# Side-chain replacements in a nanobody designed against an AraC family regulator

The target was an AraC family transcriptional regulator from Bradyrhizobium.

Target sequence: MKWKGRHADIMARFEEALAVRNEGHLNLSGLCATIGVPERTLRLCCAEFLGISPGRYHLLRRLNRARSALRRANPDTASVSEIARDHQFTELGRFAVAYRAVFGETPSSTLRRVSNGTE

Starting nanobody sequence: QVQLVESGGGLVQAGGSLRLSCAASRRLSSLTAMAWFRQAPGKEREFVAKIYIRGGVATYGDSVKGRFTISRDKGKNTVYLQMDSLKPEDTAVYYCAAFEFFGAAGDPEDADYWGQGTQVTVSS

All structures and binding outcomes were computed predictions, and none was tested experimentally.

## The CDR1 margin and the acidic end of CDR3

The first trial made the replacement Thr32Ile in CDR1 of the binder (numbered sequentially along the chain), where threonine had no consistent contact with the target. With isoleucine introduced, the predicted verdict for binding was essentially no change. The new side chain only grazed target Leu50, probably too lightly to matter, and Thr32 was retained.

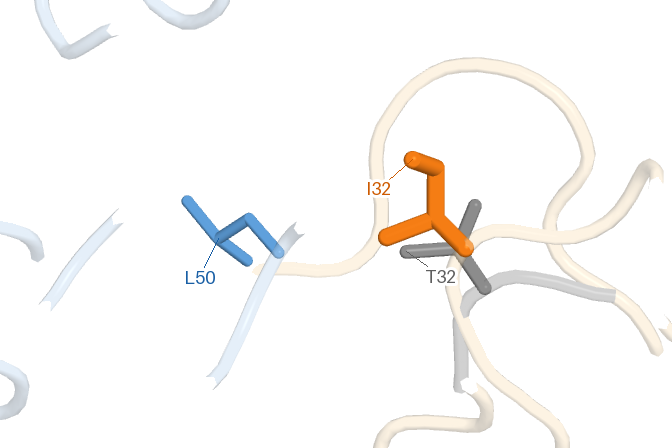
Thr32Ile beside target Leu50, with the old side chain in gray, the new one in orange and target residues in blue. Here and below, any dashes link polar atoms that lie close in one sampled model; the description keeps to bonds found in a majority of the models.

Asp110Tyr replaced a CDR3 aspartate that formed salt bridges with target Arg61 and Arg65. The main finding was a stronger predicted interaction, and the variant became the running best. Tyr110 lay against target Asn64, Arg65 and Ser68. Elsewhere, binder Arg54 gained a hydrogen bond to the backbone of target Glu48, the backbone of binder Phe102 bonded to target Asn64, and binder Val57 reached target Met11. A ring covering the helix surface, together with these adjustments, apparently outweighed the losses, which included salt bridges from binder Asp107 and Glu109 to target Arg65.

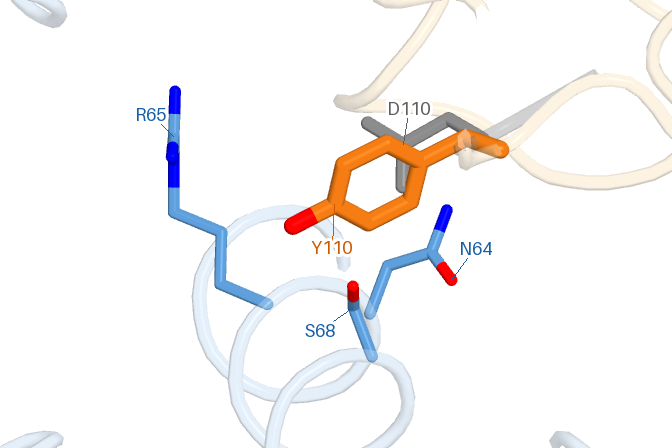
Asp110Tyr with target Asn64, Arg65 and Ser68, the old binder superimposed on the new pose.

## CDR2 and the surface around target Tyr57

Gly55Pro altered a CDR2 glycine that brushed target Glu48 and Phe49. Modelled engagement of the target waned, and the replacement was dropped. Proline rested on target Phe49, but binder Val57 lost target Ala8 and Met11, suggesting that the constrained backbone seated the loop less well.

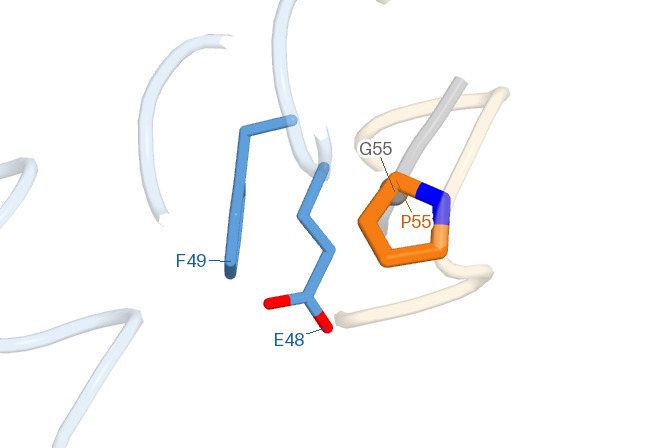
Gly55Pro with target Glu48 and Phe49.

Tyr52Lys exchanged a CDR2 tyrosine that hydrogen-bonded to target Glu15 and Tyr57 and lay against Glu15 and Leu50. Binding was expected to be far weaker than that of the running best, which stood. The variant could not be placed reliably on the target. Although lysine could in principle pair with Glu15, it presumably could not supply the ring's close fit.

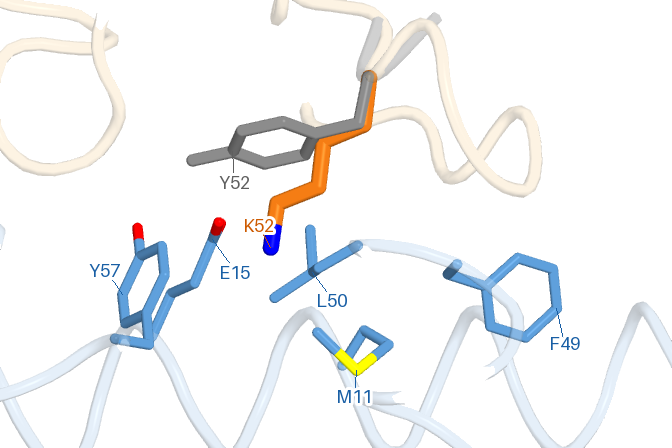
Tyr52Lys overlaid on the earlier pose, with target Met11, Glu15, Phe49, Leu50 and Tyr57.

Gly103Thr added a side chain in CDR3, where glycine lightly touched target Tyr57 and Arg61. The computed effect was strongly unfavorable for binding, so glycine stayed. The Thr103 backbone hydrogen-bonded to target Tyr57, while binder Arg54 lost its bond to target Glu48. These contacts did not explain so large a decline, though a branched side chain may have strained the loop.

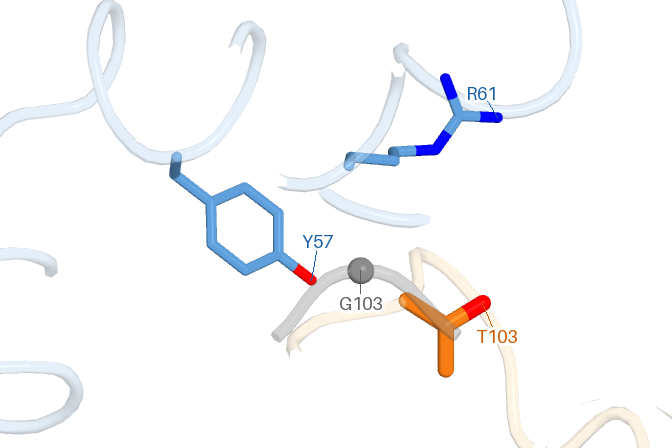
Gly103Thr with target Tyr57 and Arg61.

Gly55Phe revisited the binder glycine that skimmed target Glu48 and Phe49. With phenylalanine in place, the prediction for binding was about the same, and the running best was kept. The ring met target Gly51, and binder Lys65 gained a salt bridge with target Asp9, but binder Arg54 lost its hold on target Glu48 and Phe49. The position appeared to tolerate bulk, with gains and losses roughly cancelling.

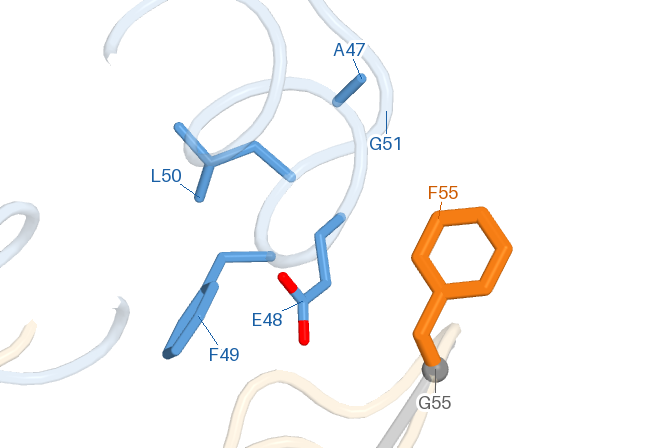
Gly55Phe with target Ala47 through Gly51, the old binder superimposed on the new pose.

Phe102Tyr added a hydroxyl to a CDR3 ring that sat among target Leu50, Ile52, Tyr57 and Leu60, and whose backbone bonded to target Asn64. In essence, the replacement left the predicted interaction alone, and it was not adopted. Tyrosine kept the same hydrophobic neighbors and hydrogen-bonded to the backbone of target Leu50, while the Asn64 bond disappeared, plausibly an even exchange.

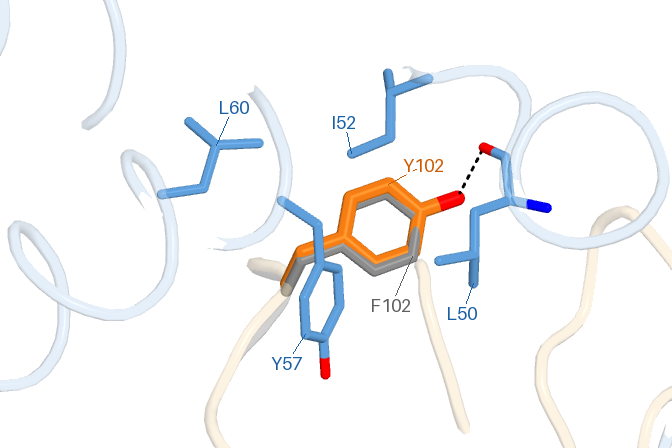
Phe102Tyr with target Leu50, Ile52, Tyr57 and Leu60.

Tyr52Gly removed the binder side chain that contacted target Glu15, Leu50 and Tyr57. Predicted engagement fell sharply, and tyrosine was retained. As with lysine, no dependable binding pose emerged. That both a long charged side chain and none at all fared badly suggested that the ring, its hydroxyl or both anchored CDR2.

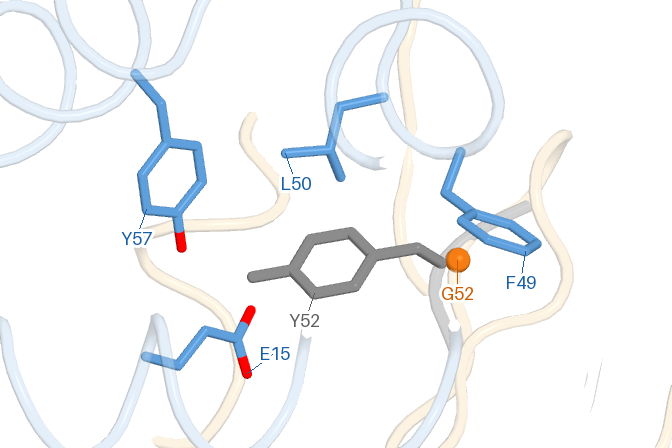
Tyr52Gly overlaid on the earlier pose, with target Glu15, Phe49, Leu50 and Tyr57.

## CDR3 along the arginine-rich helix

Tyr110Glu placed an acid where the binder's ring covered target Asn64, Arg65 and Ser68. This variant was expected to bind much more weakly than the running best, so Tyr110 remained. Its placement was too uncertain for contacts to be assigned. With both aspartate and glutamate inferior to tyrosine, the position seemed to need a broad surface more than a negative charge.

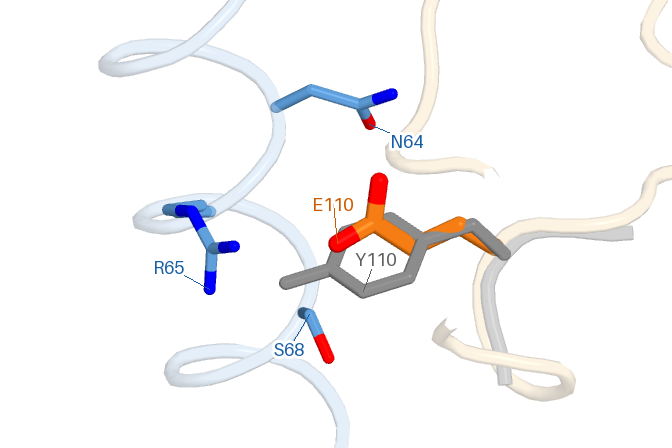
Tyr110Glu overlaid on the earlier pose, with target Asn64, Arg65 and Ser68.

Ala104Glu placed an acid where the binder's alanine only just reached target Asn64. The computed effect was favorable for binding, and the variant became the running best. Glu104 formed salt bridges with target Arg61 and Arg65 and lay along the latter. It probably restored the charge pairing once provided by binder Asp110, without sacrificing the tyrosine there.

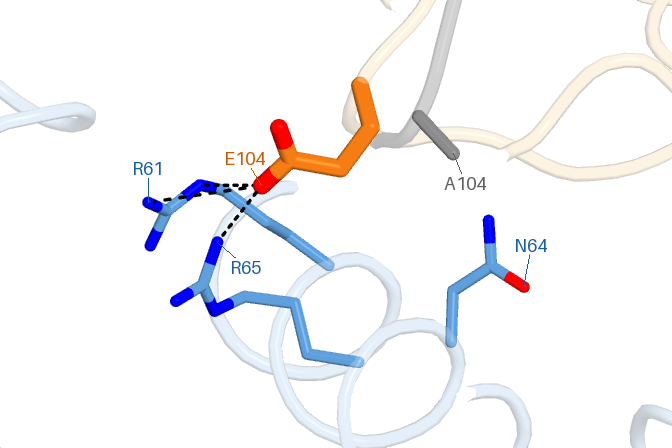
Ala104Glu with target Arg61, Asn64 and Arg65.

Phe101Leu replaced a binder ring nestled against target Arg67, Val102 and Phe103. Once leucine was introduced, the predicted verdict was a large impairment, and Phe101 stayed. Leucine kept only target Phe103, and the backbone of binder Phe102 lost its bond to target Asn64. The smaller side chain was likely unable to span this patch, despite being hydrophobic.

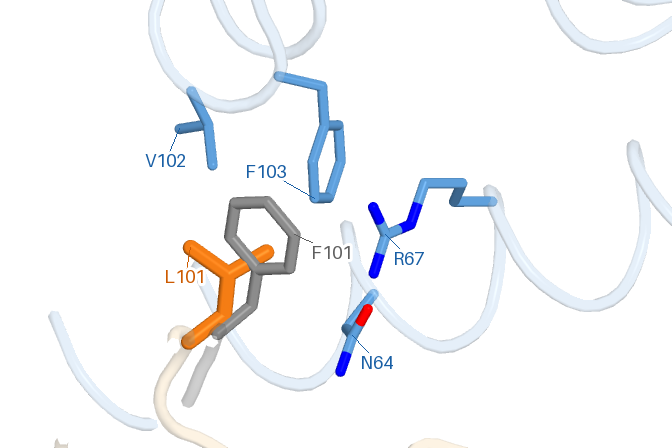
Phe101Leu with target Asn64, Arg67, Val102 and Phe103.

## The CDR2 turn and the middle of CDR3

Gly55Pro was tried again, now on the running best carrying Glu104, in which the glycine lightly touched target Lys4, Glu48 and Phe49. The central result was a greatly weakened predicted interaction, and glycine was kept. Proline pressed against target Glu48 and Phe49, but binder Tyr52 lost its packing with target Glu15, as did binder Phe101 with target Val102. Since phenylalanine had been tolerated here, backbone restriction was a likelier cause than size.

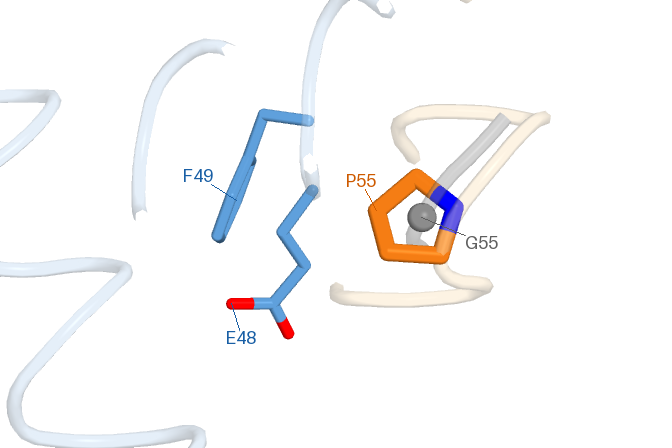
Gly55Pro in the Glu104 background, with target Glu48 and Phe49.

Glu104Arg reversed the charge of the binder residue bridging target Arg61 and Arg65. Modelled engagement dropped steeply, leaving the running best in place. Arg104 found no lasting partner and the binder's pose shifted, consistent with repulsion from the target's arginines.

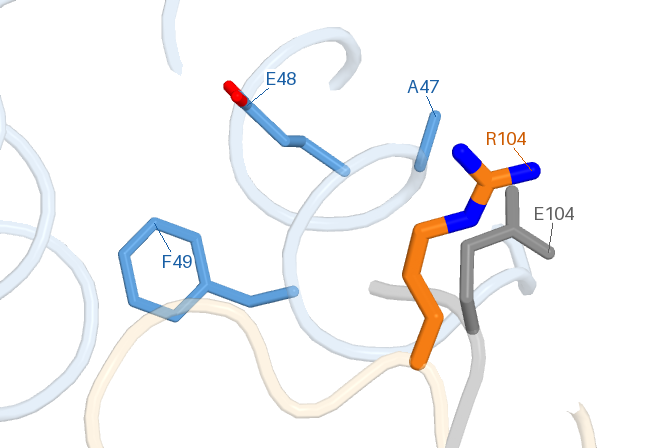
Glu104Arg with target Ala47, Glu48 and Phe49, the old binder superimposed on the new pose.

Phe102Thr put a small polar residue in place of the binder ring lying among target Leu50, Ile52, Tyr57 and Leu60. Binding was expected to be stronger than that of the running best, and the replacement was carried forward. Threonine kept target Tyr57 and Leu60 and settled against Arg61 and Asn64, giving up Leu50, Ile52 and the backbone bond to Asn64. Meanwhile, binder Tyr52 gained contact with target Met11 and Phe49, and binder Arg54 lay against target Glu48. The smaller residue may have let CDR2 sit closer.

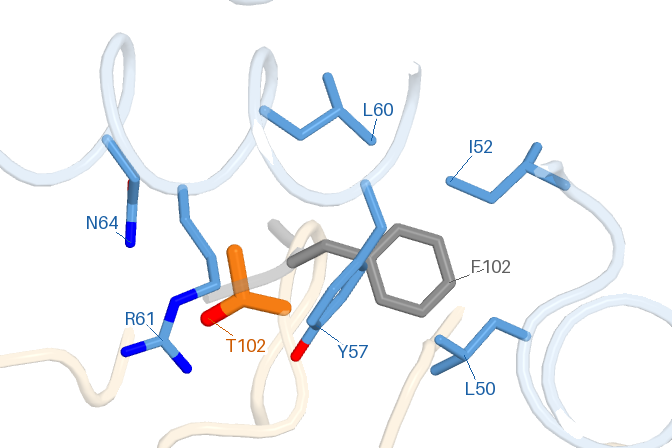
Phe102Thr with target Leu50, Ile52, Tyr57, Leu60, Arg61 and Asn64.

Gly103Ala added a methyl group to the binder glycine, whose backbone by then hydrogen-bonded to target Tyr57. The computed effect on binding was neutral, and glycine was retained. Alanine preserved that bond. The position seemed to accommodate a methyl more readily than threonine's branch, although the two were tried in different backgrounds.

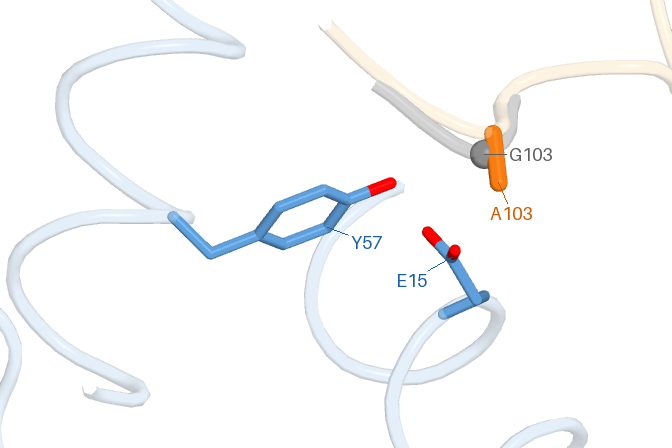
Gly103Ala with target Glu15 and Tyr57.

## The interface as a whole

The best design overall was Phe102Thr + Ala104Glu + Asp110Tyr. It was predicted to bind far better than the starting nanobody, and its interface was modelled with confidence.

Final sequence: QVQLVESGGGLVQAGGSLRLSCAASRRLSSLTAMAWFRQAPGKEREFVAKIYIRGGVATYGDSVKGRFTISRDKGKNTVYLQMDSLKPEDTAVYYCAAFEFTGEAGDPEYADYWGQGTQVTVSS

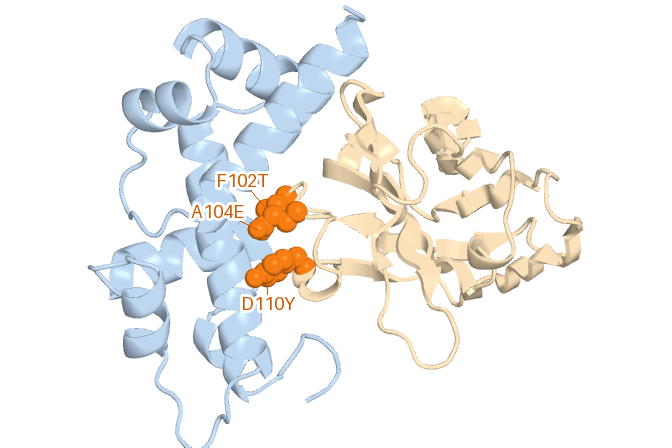
The final complex, with the target in pale blue, the binder in pale orange and the side chains of Phe102Thr + Ala104Glu + Asp110Tyr as orange spheres.

The predictions favored aromatic side chains at three binder positions: Tyr52 against target Met11, Glu15, Phe49 and Leu50; Phe101 against target Arg67, Val102 and Phe103; and Tyr110 against target Arg65 and Ser68. They also favored an acid at binder position 104, facing target Arg61 and Arg65, a compact threonine over a ring at 102, and glycine or alanine at 103. Salt bridges from binder Lys50, Glu109 and Asp112 to target Glu15, Arg72 and Arg67, respectively, also featured in the final model, as did contacts from binder Arg54 and Val57, though none of these positions was varied.

The binder changes that the predictions disfavored were loss of the rings at 52, 101 or 110, proline at 55, threonine at 103 and a positive charge at 104. Along the target's arginine-rich helix, the placement of charge appeared decisive: the best predicted binding came with an acid at 104 and an aromatic surface at 110.